# Fitting a nanobody to an extradiol dioxygenase

How does a binder grip a surface where greasy methionine, valine and tyrosine side chains lie among charged groups and exposed backbone? It must cover the nonpolar patches while giving any polar group it buries a partner. The target posing this problem is an extradiol ring-cleavage dioxygenase class III enzyme subunit B domain-containing protein from Alphaproteobacteria, and the binder is a 122-residue nanobody. All structures here, and all judgments of whether binding rises, falls or holds, are computed rather than measured.

Target sequence: MHIGAGRVLAPLRDEGVVIVTSGMSFHNMRGYGDARFTEPSEHFDHWLSESVALEPAARDERLRAWESAPGARQSHPREEHLIPLFIAAGAADGPGEQIYRETVMKTVISGFAFA

Starting nanobody: QVQLQESGGGLVQAGGSLRLSCAASGTNISTDDVGWYRQAPGKERELVAGIISLGLLLYADSVKGRFTISRDNAKNTVYLQMNSLKPEDTAVYYCAVEVRDYYRPDGRELYWGQGTQVTVSS

Co-folded model of the target and the binder:
Amino acid sequence: MHIGAGRVLAPLRDEGVVIVTSGMSFHNMRGYGDARFTEPSEHFDHWLSESVALEPAARDERLRAWESAPGARQSHPREEHLIPLFIAAGAADGPGEQIYRETVMKTVISGFAFA
Amino acid sequence: QVQLQESGGGLVQAGGSLRLSCAASGTNISTDDVGWYRQAPGKERELVAGIISLGLLLYADSVKGRFTISRDNAKNTVYLQMNSLKPEDTAVYYCAVEVRDYYRPDGRELYWGQGTQVTVSS
């Protein structure tokens, strides 16, 4: 889990730097365009959207257990595409915001930003 | 009627390059989600590269830095530039387009071409 790396970045936020993540709720190249992944992508997108809006301590705890979330491994077979989100979440003092949400090739994809 | 016609496949030596083209009719690709998929024998089809909402680019990790997806809106055509080809890139490549429906996003249709064979010899 890379949440700890995001906390190393927290002092930069005190200088007025806004951390913007490019992490997305779905990154499965075999799942795009396949209706079997629509529902898992919706479930994980919902879970992740709720999780990023939590207060930092609760958010860190929830995100550490992301693999147990509904649709998690269908949405992210490998965790490496969630790493930017984990880093940003660990550095942020406030809730995350959904800045992008689309249905793309039968799957739901959201992007998030932290102030 | 949406129709997609792929071209540009063929046989190439490892390390070589190919450019695939996908000419579209019956839709305006400038507002669609577009992608190139591939399917190797005995494997499931996978997205190789895509251009989706807001111009976001998607690439499979195995092709990142070697393949480039682009589109020419005036020609209504999607391209896949494939450089530094490896035998592992051997597959049938398919163009796909998902026509956006702002009023019914969950009812969008995904359209496919017939595929073009790419064979990379060692």

Residues are numbered sequentially along each chain, without an antibody numbering scheme. Substitutions are always in the binder, and each variant is compared with the reference, the best design so far.

## 1. L56M

Does the L56M variant lose predicted affinity for the target? Yes, a great deal. The binder's Leu56, in CDR2, only grazes the target's Met24, and with methionine there no reliable pose emerges. Methionine is just as nonpolar but longer and more flexible, so shape may matter, though such a faint contact hardly explains the loss.

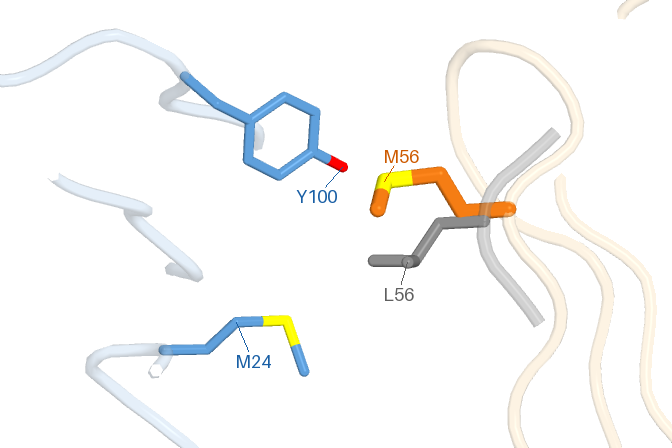
L56M is overlaid on the reference pose near the target's Met24 and Tyr100, with the old side chain gray, the new one orange and target residues blue. Dashes in these pictures mark polar contacts in a single prediction; the description keeps to bonds found in a majority of the models.

## 2. L54F

Rank L54F against the reference: which is predicted to bind more strongly? The reference, by a wide margin. Leu54 in the binder's CDR2 rests against the target's Tyr100. Phenylalanine could in principle stack on that ring, yet the variant cannot be placed with confidence. Its broad, rigid side chain may not fit.

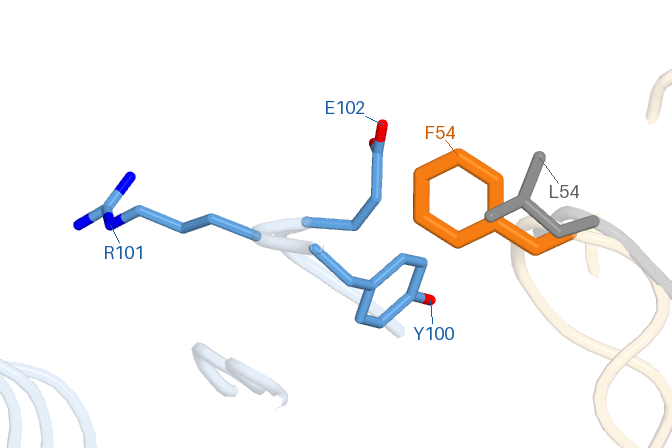
L54F is overlaid on the reference pose beside the target's Tyr100, Arg101 and Glu102.

## 3. Y59M

What is Y59M likely to do to binding? Likely diminish it sharply. The binder's Tyr59, in CDR2, just brushes the target's His27 and Met29, but replacing it with methionine leaves the docking uncertain. Those light contacts are a poor explanation, and the ring may instead support the nanobody's own structure.

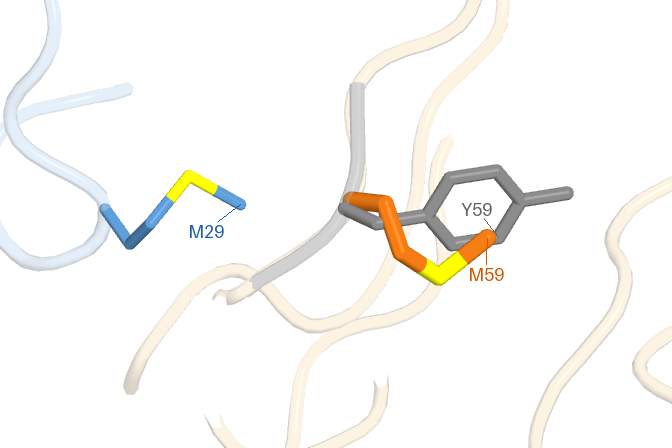
Y59M is shown on the reference pose near the target's Met29.

## 4. Y59N

Up, down or flat: predicted binding after Y59N? Far down. Asparagine replaces the same lightly touching tyrosine, and again no dependable complex results. Since both a nonpolar and a polar replacement fare badly, the aromatic ring they lack is plausibly what counts.

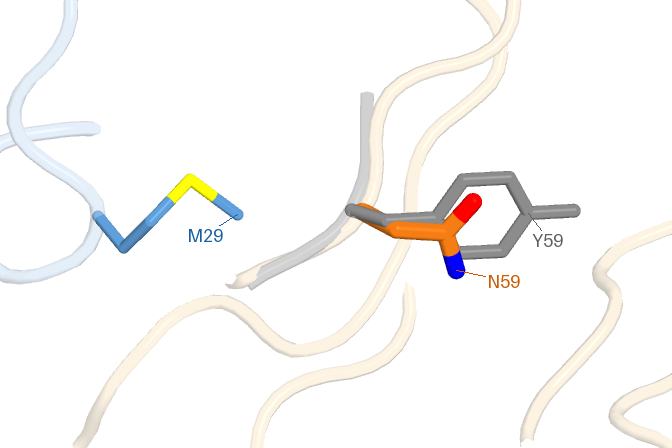
Y59N is shown on the reference pose near the target's Met29.

## 5. I52Y

Does I52Y strengthen the binder's hold on the target? No, modelled binding gets much weaker. The binder's Ile52, in CDR2, lies against the target's Val104, a natural pairing of branched hydrocarbons. Tyrosine yields no trustworthy pose, perhaps because its ring and hydroxyl need more room than this spot offers.

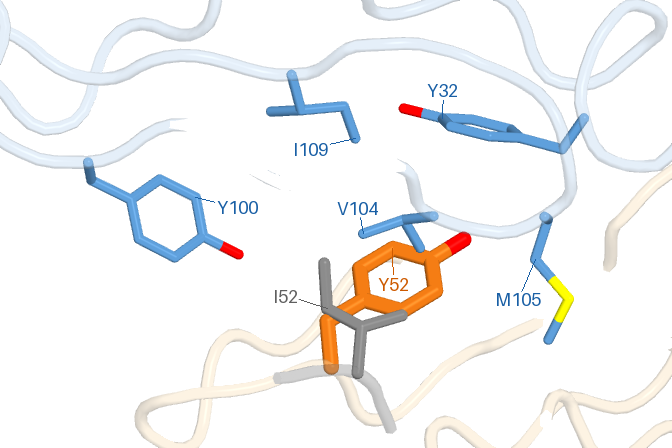
I52Y is drawn among the target's Tyr32, Tyr100, Val104, Met105 and Ile109.

## 6. S53L

Does S53L give better predicted affinity than the reference has? Yes, better affinity. Ser53 in the binder's CDR2 touches only the target's Glu102, whereas leucine also reaches Ile3, Tyr100 and Val104. It probably fills a largely nonpolar space that serine leaves open.

Elsewhere, the binder's Asp33 settles against the target's Val104, and the binder's Glu98 stops packing against the target's Met105. This variant becomes the reference.

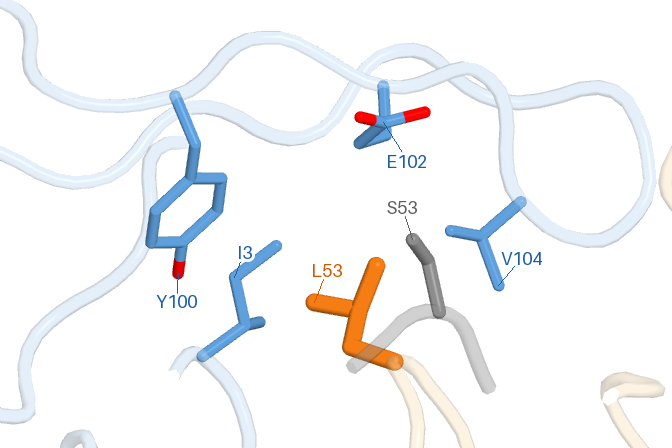
S53L is drawn with the target's Ile3, Tyr100, Glu102 and Val104.

## 7. N28D/Y102R/R108K

Does the N28D/Y102R/R108K variant lose affinity? No, it is predicted to gain. Binder positions 28, in CDR1, and 102, in CDR3, have no lasting target contact before or after. Lys108 in CDR3 preserves the arginine's salt bridge to the target's Glu102 and its hydrogen bond to the backbone of the target's Thr103.

The binder's Glu98 again packs against the target's Met105, and its Asp61 is no longer close to the target's like-charged Glu80. However, the binder's Glu46 loses contact with the target's Arg30, and its Leu47 loses a backbone hydrogen bond to the target's Met29. Reduced repulsion may help, but no single substitution can be credited. All three pass into the new reference.

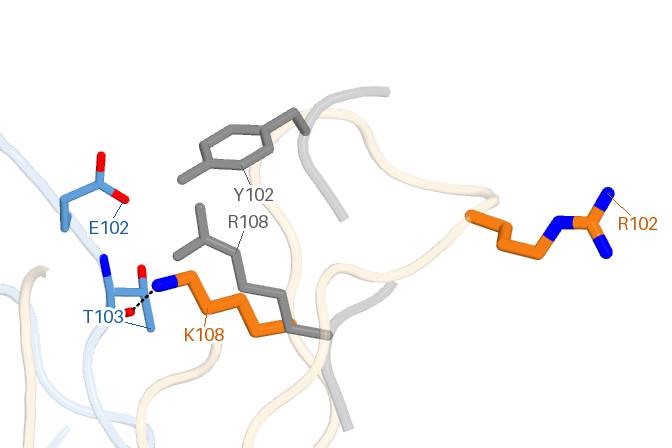
R108K and Y102R are shown with the target's Glu102 and Thr103.

## 8. Y59E/E98D/K108S

Which should bind more strongly, Y59E/E98D/K108S or the reference? The reference, by far in the prediction, and the variant has no convincing pose. In the reference, the binder's Tyr59 skims the target's Met29, while Glu98 in CDR3 lies against the target's Val104 and Met105 and hydrogen-bonds to the backbone of Met105 and Lys106.

Serine cannot replace the binder's Lys108 in a salt bridge to the target's Glu102, and removing Tyr59 has already proved costly. Either could contribute, but the three effects cannot be separated here.

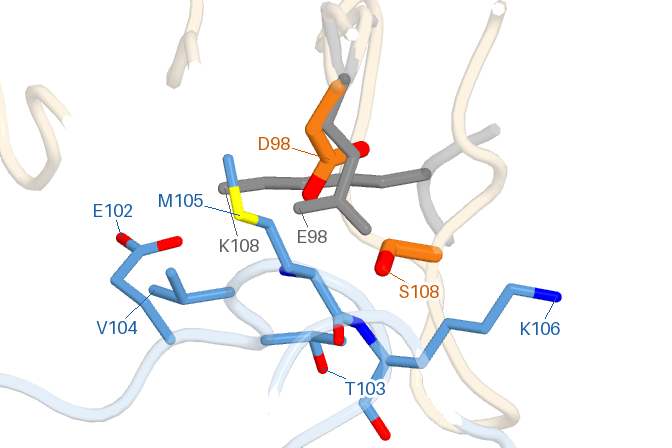
E98D and K108S are overlaid on the reference pose along the target's Glu102 to Lys106.

## 9. E98D

What is E98D alone likely to do to binding? Likely enhance it. The binder's Asp98 retains both the packing and the backbone hydrogen bond at the target's Met105, while giving up glutamate's contacts with Val104 and Lys106. The binder's Leu54 also comes to touch the target's His2.

A shorter side chain may present the same carboxylate with less strain or less loss of freedom. The result also suggests that variant 8 suffers from its other substitutions. Asp98 is carried forward into the reference.

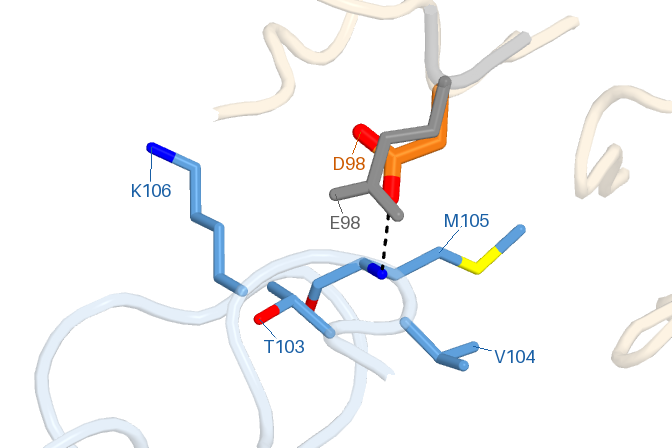
E98D is drawn beside the target's Thr103, Val104, Met105 and Lys106.

## 10. D33V

Up, down or flat: predicted binding after D33V? Down. The binder's Asp33, in CDR1, sits against the target's Val104, and valine keeps that contact while adding Met105. The binder's Leu47 also meets the target's Met105, although its Leu54 leaves the target's His2.

The extra nonpolar packing looks helpful, so the contacts do not readily explain the decline. Aspartate may help shape the binder's loops.

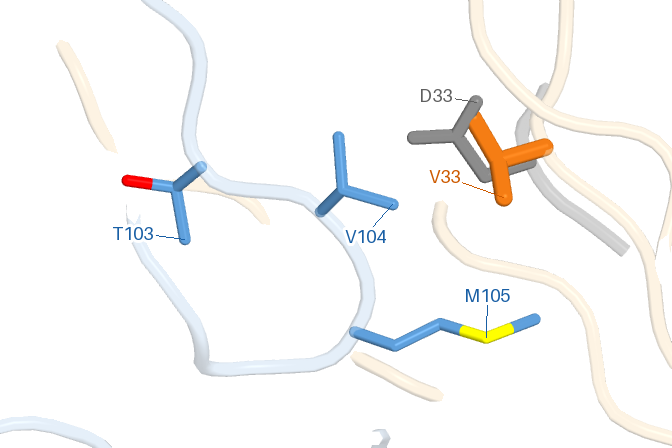
D33V is drawn beside the target's Thr103, Val104 and Met105.

## 11. D33R/I52T/D98N

Does D33R/I52T/D98N strengthen the binder's hold? No, computed binding is much weaker, with no credible docking. In the reference, the binder's Asp33 and Ile52 both touch the target's Val104, and its Asp98 bonds to the backbone of the target's Met105. The variant reverses one charge, shrinks a hydrocarbon into a polar side chain and neutralizes a carboxylate. Any of these could disturb the fit.

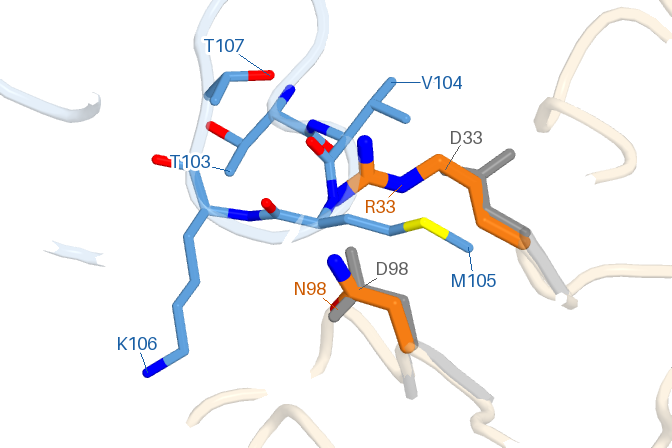
D33R and D98N are overlaid on the reference pose along the target's Thr103 to Thr107.

## 12. E109T

Does E109T give better predicted affinity than the reference has? No, about equal affinity. Neither glutamate nor threonine at this CDR3 position stays in contact with the target, which probably explains why the charge is dispensable. The binder's Leu54 slips off the target's His2 at no evident cost. The reference stands.

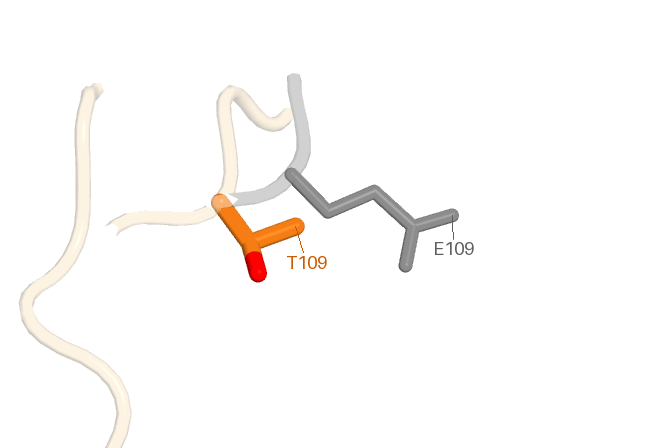
E109T is shown with no target residue near enough to draw.

## 13. D33M/V34R/L58M

Does the D33M/V34R/L58M variant lose predicted affinity? Yes, heavily, and the pose shifts. The binder's Met33 adds the target's Met105 to the existing Val104 contact, but Arg34 in CDR1 loses valine's slight touch on Met105. In CDR2, Leu58 covers the target's Met29 and Tyr32, whereas Met58 keeps only Tyr32. As in variant 10, the binder's Leu47 gains the target's Met105 and its Leu54 loses His2.

Position 34 typically points into a nanobody's core, where arginine would be disruptive, but the blame cannot be assigned to one substitution.

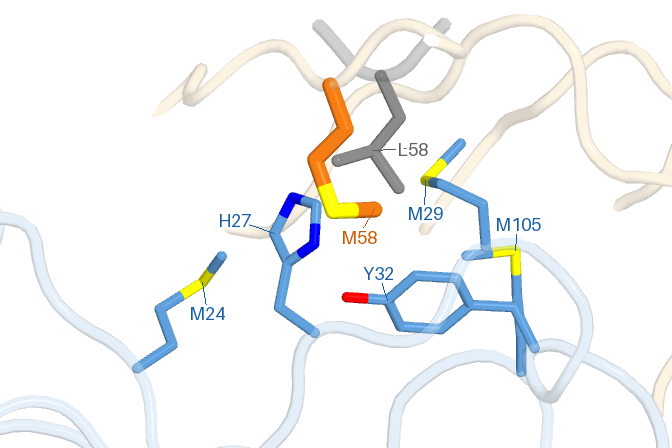
L58M is drawn among the target's Met24, His27, Met29, Tyr32 and Met105.

## 14. G35R

Rank G35R against the reference: which binds more strongly in the model? The reference is far ahead. The binder's Gly35, in CDR1, lies just within reach of the target's Met105, and arginine leaves no well-defined pose. Glycine probably provides clearance for that methionine, which a long, charged side chain would take away.

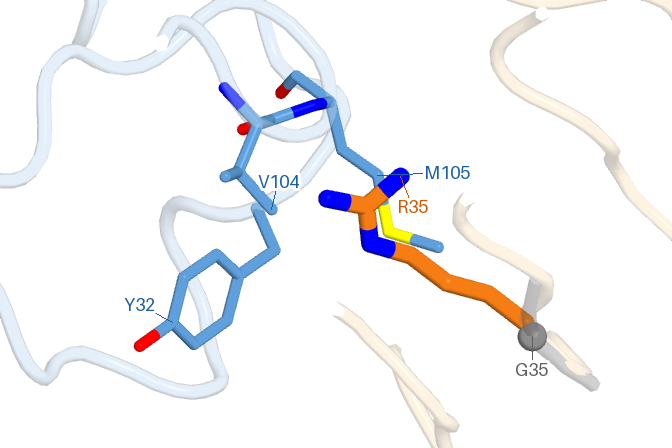
G35R is overlaid on the reference pose near the target's Tyr32, Val104 and Met105.

## 15. L54R

What is L54R likely to do to binding? Likely nothing, so the reference stays. The binder's Leu54 touches the target's His2, while arginine finds no persistent partner. That contact therefore seems expendable. A flexible arginine may swing into solvent in a way that the phenylalanine of variant 2 cannot, although the two are tested in different backgrounds.

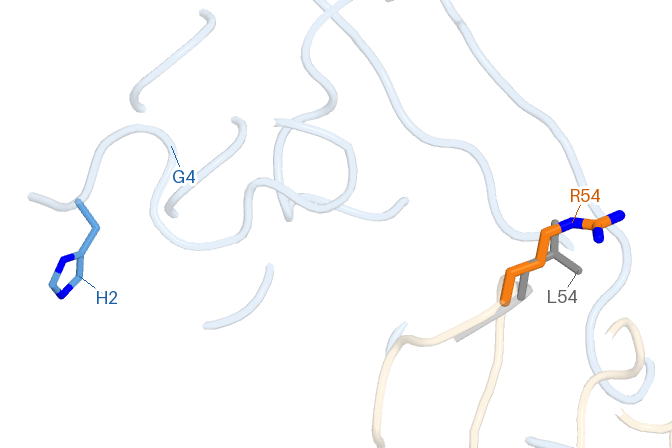
L54R is drawn near the target's His2 and Gly4.

## 16. L54V/Y59E/D98E

Up, down or flat: predicted binding after L54V/Y59E/D98E? Steeply down. The binder's Val54 loses the target's His2, and Glu59 grazes the target's Met29 much as tyrosine does. Glu98 recovers its contacts with the target's Val104 and Lys106 backbone, while the binder's Asp61 again approaches the target's like-charged Glu80.

Reversing a favorable substitution and removing Tyr59 are both plausible costs, though their shares are unknown.

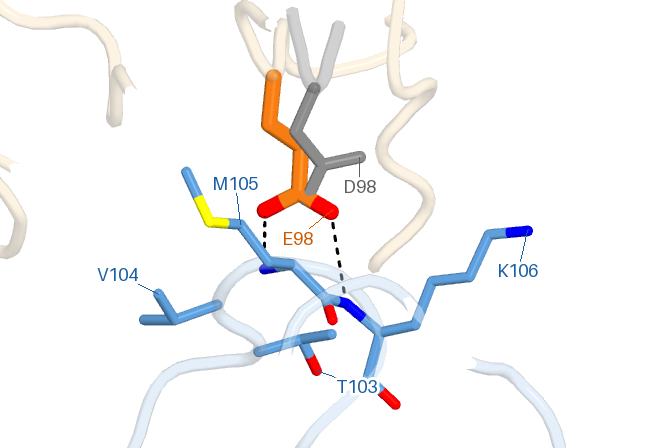
D98E is drawn beside the target's Thr103, Val104, Met105 and Lys106.

## 17. L56N

Does L56N strengthen the binder's hold? No, predicted binding stays roughly where it is, and the reference is kept. The binder's Leu56 now rests on the target's Ala5 and Met24. Asparagine gives up both, and the binder's Leu54 loses the target's His2, so this packing appears to contribute little. The methionine of variant 1 may suffer from its length, though it sits in an earlier background.

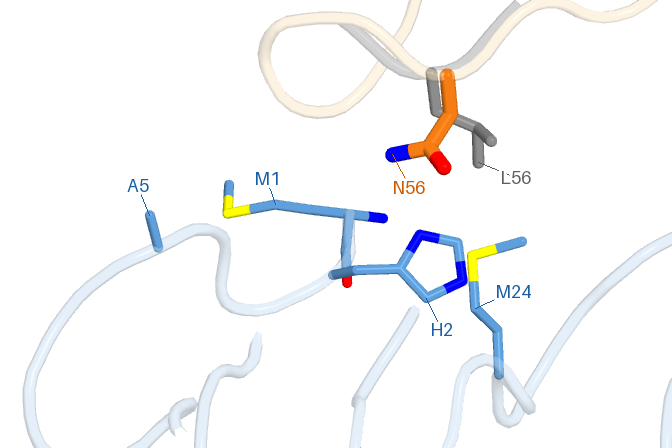
L56N is drawn near the target's Met1, His2, Ala5 and Met24.

## What this target wants from a binder

The best design is variant 9, which carries N28D/S53L/E98D/Y102R/R108K. It is predicted to bind far better than the starting nanobody, with moderate confidence in the modelled interface.

Final nanobody: QVQLQESGGGLVQAGGSLRLSCAASGTDISTDDVGWYRQAPGKERELVAGIILLGLLLYADSVKGRFTISRDNAKNTVYLQMNSLKPEDTAVYYCAVDVRDRYRPDGKELYWGQGTQVTVSS

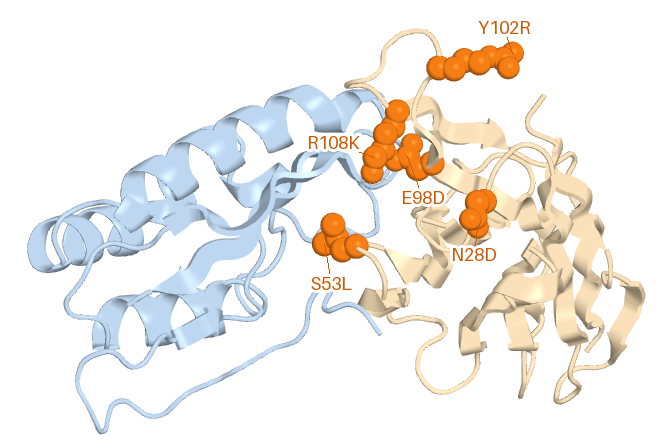
The whole final complex has the target in pale blue, the binder in pale orange and the side chains that differ from the start as orange spheres.

The predictions favor aliphatic side chains over the target's strand around Val104. The binder's Ile52 covers that valine, and Leu53 spans the target's Tyr100, Glu102 and Val104 while forming a backbone hydrogen bond to Gly4. The binder's Leu47 and Leu58 cover the target's Met29 and Tyr32, and its Tyr37 meets Tyr32 and Met105, though none of these three is varied alone.

They also favor polar partners for the target's backbone: a short acid at binder position 98 for Met105, and a basic side chain at 108 for Thr103. In the framework, the binder's Glu44 and Asp61 form untested salt bridges to the target's Arg36 and Arg78, respectively, although Glu44 also lies near the target's like-charged Asp34.

Within the binder, the models favor keeping Asp33, Gly35 and Tyr59, and avoiding aromatic rings at 52 and 54 and methionine at 56. They tolerate Arg54, Asn56 and Thr109. Added contact is not enough by itself: Leu53 adds packing and improves predicted binding, but Val33 and Glu98 each touch more of the target than aspartate does and are predicted to bind less well.